Q: What surface of the target does this nanobody cover?

A: A mostly helical face of a rubrerythrin diiron-binding domain-containing protein. All structures and outcomes here come from comparing computed models, not from measurement.

Q: The target sequence is: MVIIKKLSKMIGEELNDAEKYIECALKYKDEHPALAKLFAALSSEEMEHHNRLHAAVVQIINEYRQTQGEPPEAMQAVYDYVHEQQIEKATEIKLMQATFREP

The starting nanobody is: EVQLVESGGGLVQPGGSLRLSCAASGFTSILALYIGWVRRAPGKGEELVARTLLVYGDTSYADSVKGRFTISADISKNTAYLQMNSLRVEDTAVYYCAKLSTRLGSPSNEVEYWGQGTLVTVSS

The predicted pose of the binder on its target:
Amino acid sequence: MVIIKKLSKMIGEELNDAEKYIECALKYKDEHPALAKLFAALSSEEMEHHNRLHAAVVQIINEYRQTQGEPPEAMQAVYDYVHEQQIEKATEIKLMQATFREP
Amino acid sequence: EVQLVESGGGLVQPGGSLRLSCAASGFTSILALYIGWVRRAPGKGEELVARTLLVYGDTSYADSVKGRFTISADISKNTAYLQMNSLRVEDTAVYYCAKLSTRLGSPSNEVEYWGQGTLVTVSS
Repeated sequence: MVIIKKLSKMIGEELNDAEKYIECALKYKDEHPALAKLFAALSSEEMEHHNRLHAAVVQIINEYRQTQGEPPEAMQAVYDYVHEQQIEKATEIKLMQATFREP
Repeated sequence: EVQLVESGGGLVQPGGSLRLSCAASGFTSILALYIGWVRRAPGKGEELVARTLLVYGDTSYADSVKGRFTISADISKNTAYLQMNSLRVEDTAVYYCAKLSTRLGSPSNEVEYWGQGTLVTVSS
């Protein structure tokens, strides 16, 4: 479905922004602590955007199954692969956020 | 390949509490896993009592345990926990930590990997 492809691209953009912010937070934690805290907060906000978009993808796929049946196997495989990559990326971001919170 | 090792089972009186642990080993963070707690009692089938995809904070509980059981995690120990409060005799079972499928949009959460199980006995 074209809309799932668009949402997946938008999720990727949110994850990239979240990563950029947490990387900046870590880089400036000692030199600019107030600015670093702002970057960490912005990173968390981008992760919330990602979560909401992911929920929309899940809802659309579930509605498709209720009305159209199972998606074609090749299409499902692509969606699952992209989702696995998104989980890996989100995990890396969350680990960096946890590192930032350490003394 | 991830391995899941559960622990913390034991004997407890009705109304008591236990905390089960599910340690993930290998190179995979617990955050990236869809973790389920499944229990099996004698003469009963399997029941998924709790599940979570920690990276999203997407957690749900079976009605039979809702309000009594709580999932948590310690990222630094790569470990998920199931806090079981207000335990009842009918909670007696072998509890498994399981890796569930992350198949997108699926209502089915097939178990991809089972831990060894830890026995919880609730008895006077």

How are the residues numbered?

A: Sequentially along each chain, not by an antibody scheme.

Q: Binder L31, in CDR1, rests against target T91, K94 and L95, and G105, in CDR3, makes a backbone hydrogen bond to target R65. What do L31K and G105A together do to affinity?

A: They sharply reduce predicted affinity. The model cannot place this variant reliably, so its contacts are unknown. A charge beside L95 or a methyl crowding the loop could be responsible.

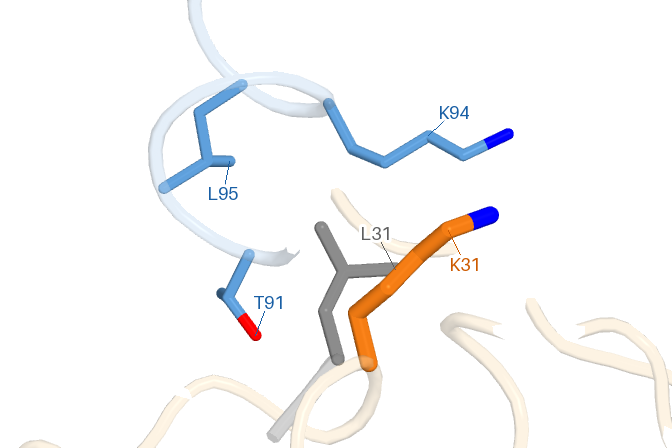
L31K with target T91, K94 and L95, showing the old side chain in gray, the new in orange and target residues in blue. The close-ups each come from a single predicted structure, whose polar contacts are dashed; only those that persist from model to model count as bonds in the text.

Q: In CDR3, R103 forms a salt bridge with target E70, touches Q76 and D80, and lies near the like-charged R65. Is the R103Q variant a better or poorer binder than the start?

A: An equivalent one, by prediction, so R103 stays. Glutamine keeps only the D80 contact. Binder T102 loses target H83 and I87, and binder Y56 moves its hydrogen bond from H83 to H50. Relief of charge repulsion may offset the losses.

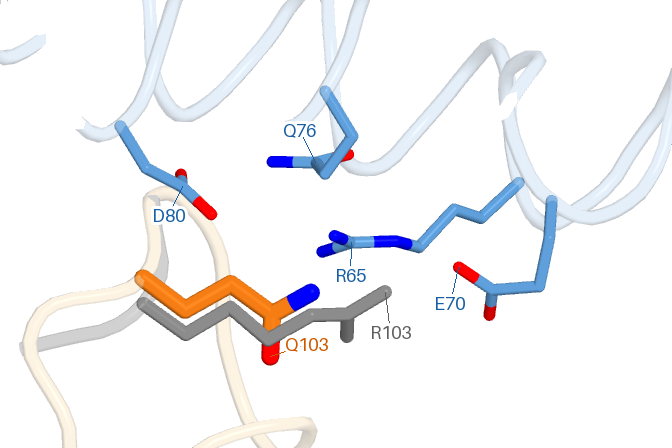
R103Q with target R65, E70, Q76 and D80.

Q: L53, in CDR2, just grazes target I87. Should I expect L53F to change binding?

A: Yes, it is predicted to enhance it, and this becomes the best design so far. Phenylalanine packs against I87, probably because its larger ring spans a hydrophobic gap that leucine leaves open.

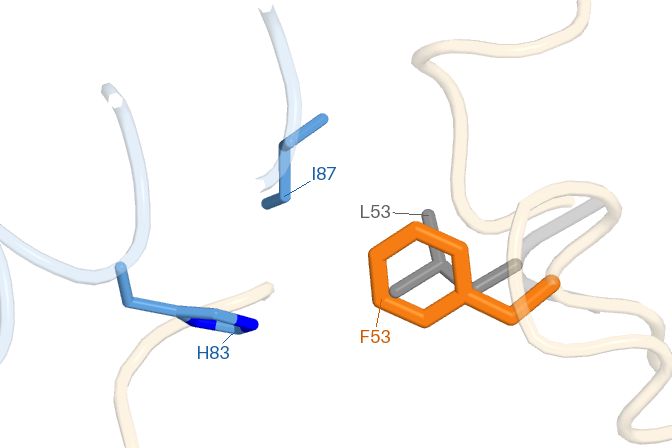
L53F with target H83 and I87.

Q: Also in CDR2, L54 brushes target K94, while G57 has no consistent contact. Can a variant with L54P and G57D out-bind the best design so far?

A: In the model it can, and both mutations carry forward. P54 makes a backbone hydrogen bond to K94, while D57 forms a salt bridge with that lysine and a hydrogen bond to target N51. Charge pairing and a stiffer loop may both help, but their shares are unknown.

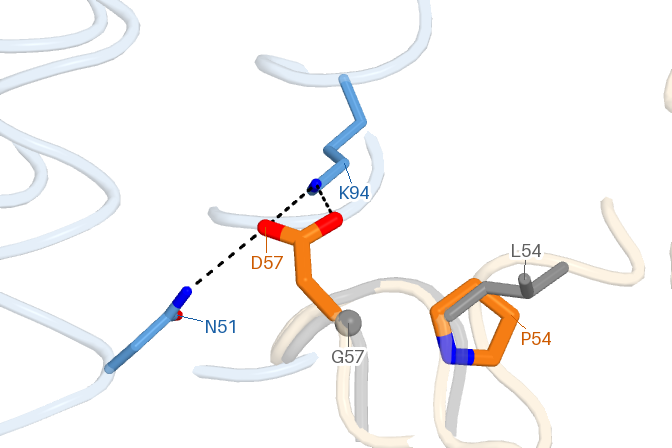
G57D and L54P with target N51 and K94.

Q: Binder F53 now sits against target I87. What consequence does the reversal, F53L, have?

A: Predicted binding becomes much weaker. Leucine loses I87, and binder P54 loses its bond to K94 amid other shifts in CDR1 and CDR2. The ring seems to help seat its neighbors too.

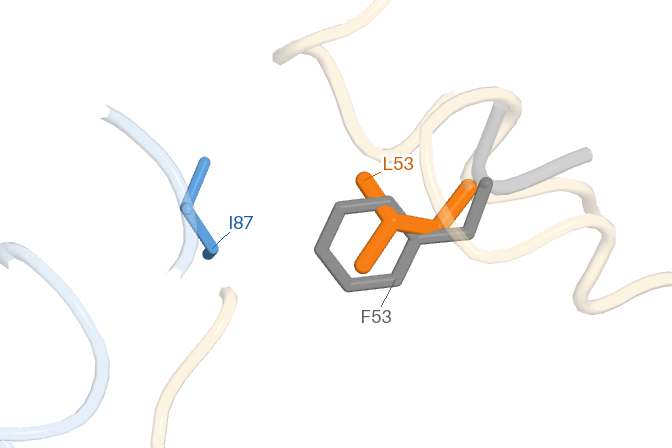
F53L with target I87.

Q: Binder Y56, in CDR2, lies against target H50, N51 and H54, with hydrogen bonds to H54 and H83 and a backbone one to N51. Should Y56S, paired with F53E at the I87 contact, be adopted or avoided?

A: Avoided, as computed binding drops steeply. S56 only skims N51. New hydrogen bonds from binder E53 to target H54 and binder Y34 to target H83 apparently cannot replace the packing of two aromatic rings.

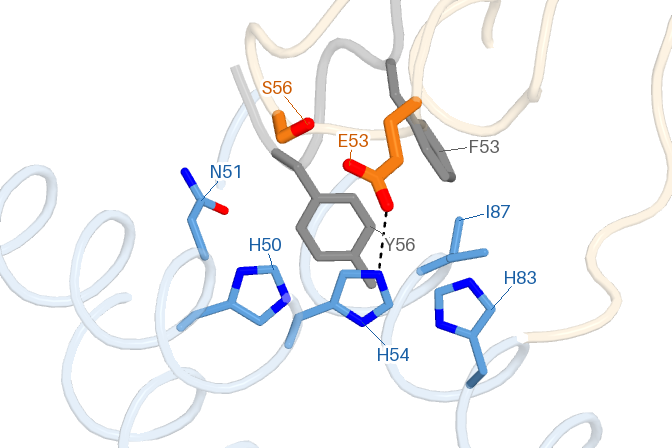
Y56S and F53E with target H50, N51, H54, H83 and I87.

Q: S106, in CDR3, lightly touches target R65. What does S106A do to affinity?

A: It leaves predicted affinity about the same, and S106 stays. Alanine touches R65 just as lightly, though binder R103 slips off target Q76. The serine hydroxyl seems to contribute little.

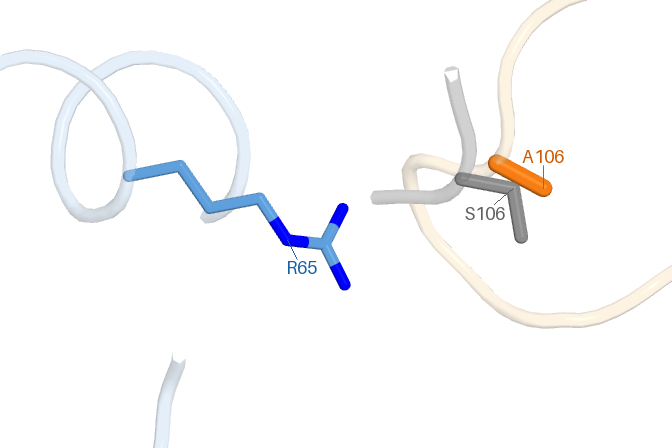
S106A with target R65.

Q: A32, in CDR1, meets target T91, and Y56 sits among the target's histidines. Is a variant with A32G and Y56F better or poorer than the best design so far?

A: It is predicted to be a far poorer binder. G32 only grazes I87 and T91. F56 gains I87 but loses the packing against N51 and the hydrogen bonds to H54 and H83. Both the missing methyl and the missing hydroxyl may matter.

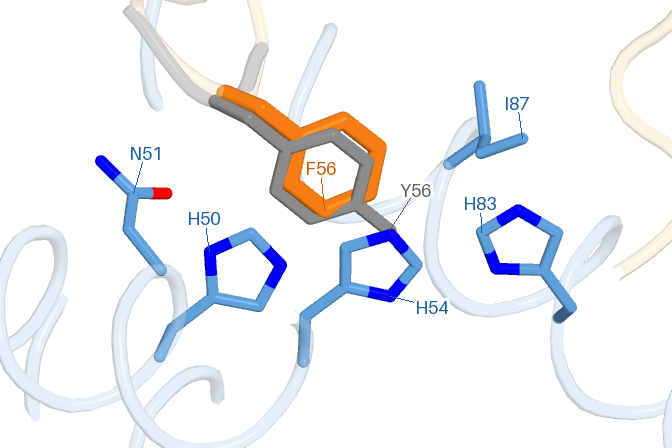
Y56F with target H50, N51, H54, H83 and I87.

Q: Y34, in CDR1, has no lasting contact with the target. Should I expect Y34N to change binding?

A: No, it seems to leave modelled binding alone, and is not kept. Asparagine also stays off the target, which may explain the tolerance. Binder T102 gains a hydrogen bond to target E84 without evident benefit.

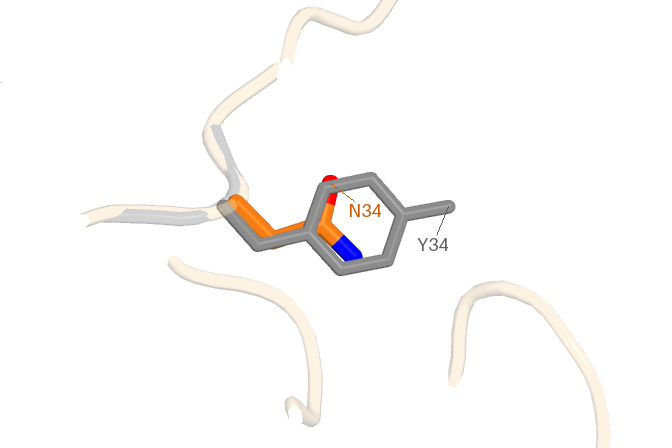
Y34N, with no target residue close enough to draw.

Q: L104, in CDR3, nestles against target I61, Y79 and H83, with backbone hydrogen bonds to Q76 and D80. Can L104Y, with Y56F among the histidines, out-bind the best design so far?

A: No, it falls short in the prediction. Y104 adds packing with target H54, V57 and V58 and hydrogen bonds to R65 and Q86, while F56 again loses its bonds to the histidines. More contacts need not make a better interface, though the effect of L104Y alone is unknown.

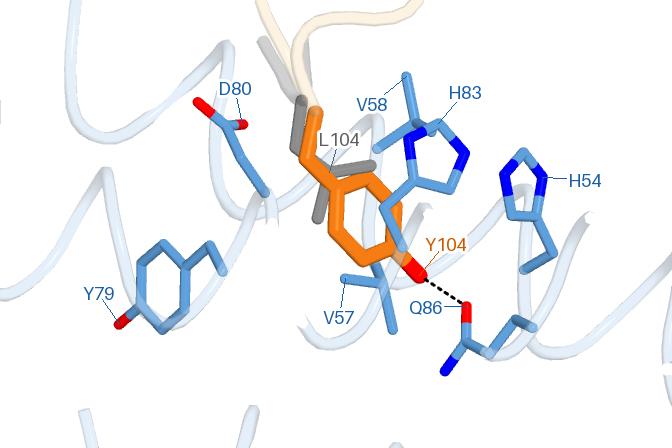
L104Y with target H54, V57, V58, Y79, D80, H83 and Q86.

Q: Neither binder Y34 nor E112, in CDR3, holds on to the target. What consequence do Y34R and E112D have?

A: Essentially none for predicted binding, and neither is kept. The new side chains make no stable contact either, so these positions probably lie outside the working interface.

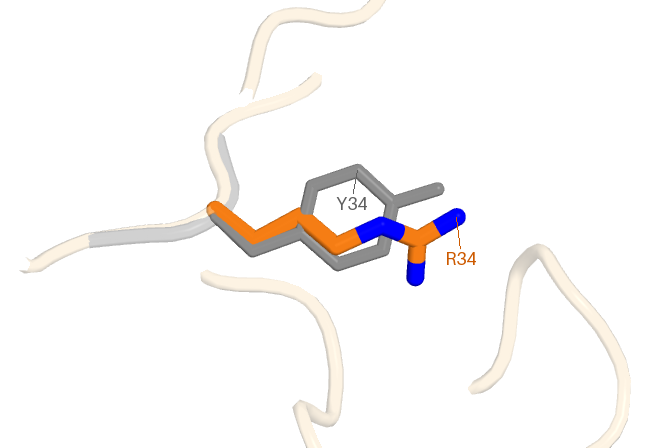
Y34R, with no target residue near enough to show.

Q: Binder Y56 hydrogen-bonds to target H54 and H83. Should Y56F on its own be adopted or avoided?

A: Avoided, since predicted binding drops. The ring still fits against H50, N51 and H54, adds packing with H83 and I87, and the backbone bond to N51 survives. The hydrogen bonds to the histidines disappear, which suggests that the hydroxyl matters.

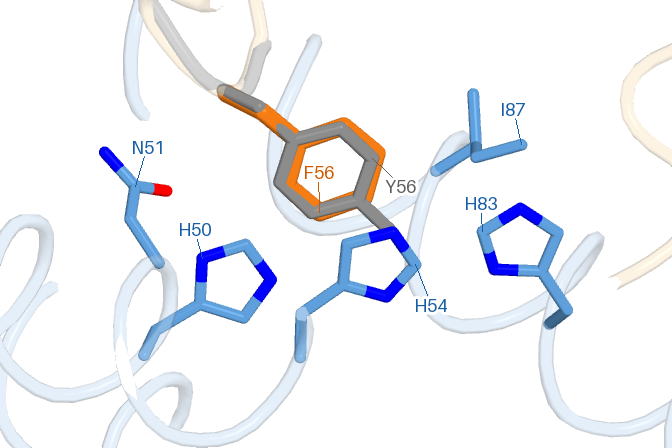
Y56F with target H50, N51, H54, H83 and I87.

Q: What does Y56Q, at that same histidine contact, do to affinity?

A: It reduces computed affinity. Glutamine keeps the hydrogen bonds to N51, H54 and H83, but packs only against H54. Together with Y56F, this implies that the site favors both a ring and a polar tip.

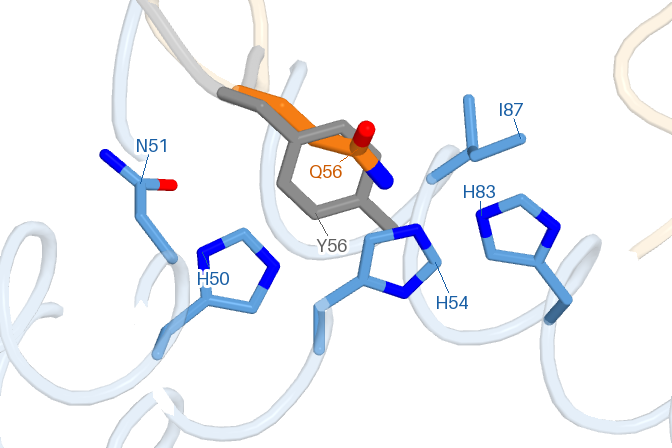
Y56Q with target H50, N51, H54, H83 and I87.

Q: Binder L31 now leans on target K94 and L95, while P107, in CDR3, has no regular partner. Is a variant with L31N and P107W a better or poorer binder?

A: Poorer, in the model. W107 reaches target H54 and V58, but N31 only brushes T91 and K94, and binder D57 loses its hydrogen bond to N51. Those losses may outweigh whatever tryptophan adds, or its bulk may itself interfere.

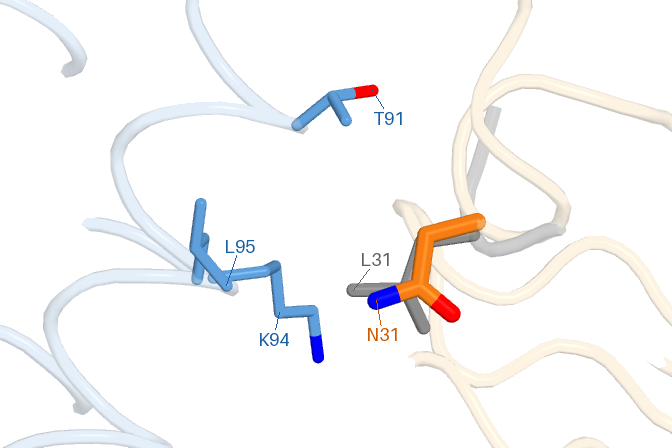
L31N with target T91, K94 and L95.

Q: With Y56 among the target's histidines and L104 against its I61, Y79 and H83, should I expect Y56N plus L104I to change binding?

A: Yes, binding is predicted to worsen greatly. N56 hardly reaches the tyrosine's partners. I104 keeps the leucine's contacts and adds target V58 and a backbone bond to R65, while binder G105 loses its own. The short asparagine is a plausible cause, but neither mutation is tested alone.

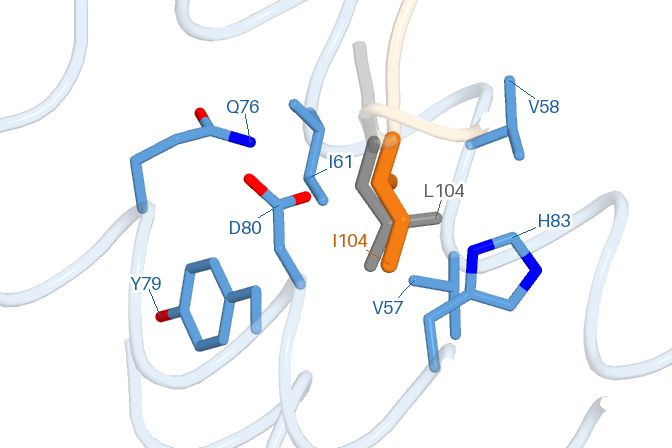
L104I with target V57, V58, I61, Q76, Y79, D80 and H83.

Q: S29, in CDR1, skims target T91 and L95, and F53 covers target I87. Can a variant with S29I and F53I out-bind the best design so far?

A: No, it is predicted to fall far short. Neither isoleucine settles on the target, and binder L31 and A32 lose their packing, although binder Y34 picks up H83 and I87. This fits a need for the ring at position 53, but S29I may contribute.

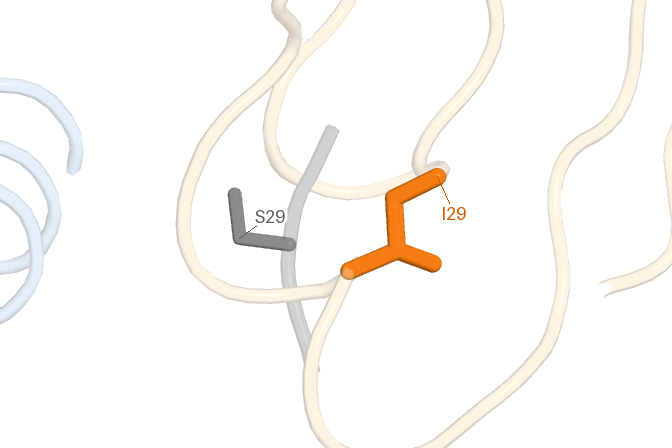
S29I, with the old binder laid onto the new pose and no target residue close enough to draw.

Q: Which design is best overall?

A: The one carrying L53F, L54P and G57D. It is predicted to bind far better than the start, with a confidently modelled interface.

Its sequence is: EVQLVESGGGLVQPGGSLRLSCAASGFTSILALYIGWVRRAPGKGEELVARTFPVYDDTSYADSVKGRFTISADISKNTAYLQMNSLRVEDTAVYYCAKLSTRLGSPSNEVEYWGQGTLVTVSS

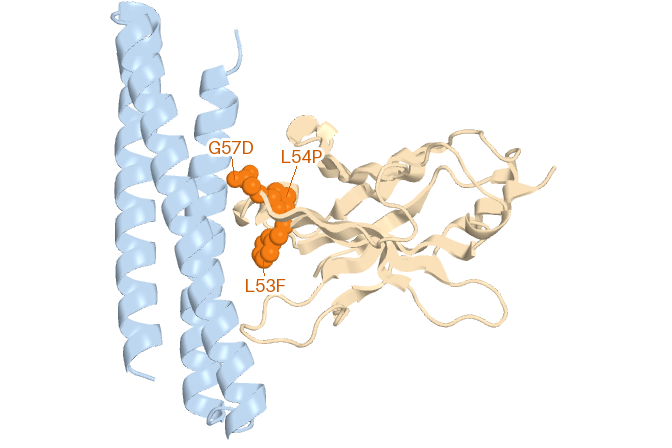
The whole final complex, with the target pale blue, the binder pale orange and side chains that differ from the start as orange spheres.

Q: What does this target want from a binder?

A: The predictions favor a CDR2 with phenylalanine at 53 against target I87, and tyrosine at 56, offering both ring and hydroxyl to the target's histidines. They also favor P54 and an acidic D57, as a pair, by target K94 and N51.

Around these, the binder's nonpolar L31, A32 and V55 cover the target helix from A90 to L95. In CDR3, hydrophobic L104 meets target I61, Y79 and H83, and T102, L104 and G105 supply backbone hydrogen bonds. The individual worth of these contacts is less certain.

The substitutions tried at binder positions 34, 103, 106 and 112 make little difference. The predictions argue against removing the ring at 53 or either feature of Y56 and, on the weaker evidence of paired mutations, against a polar or charged residue at 31.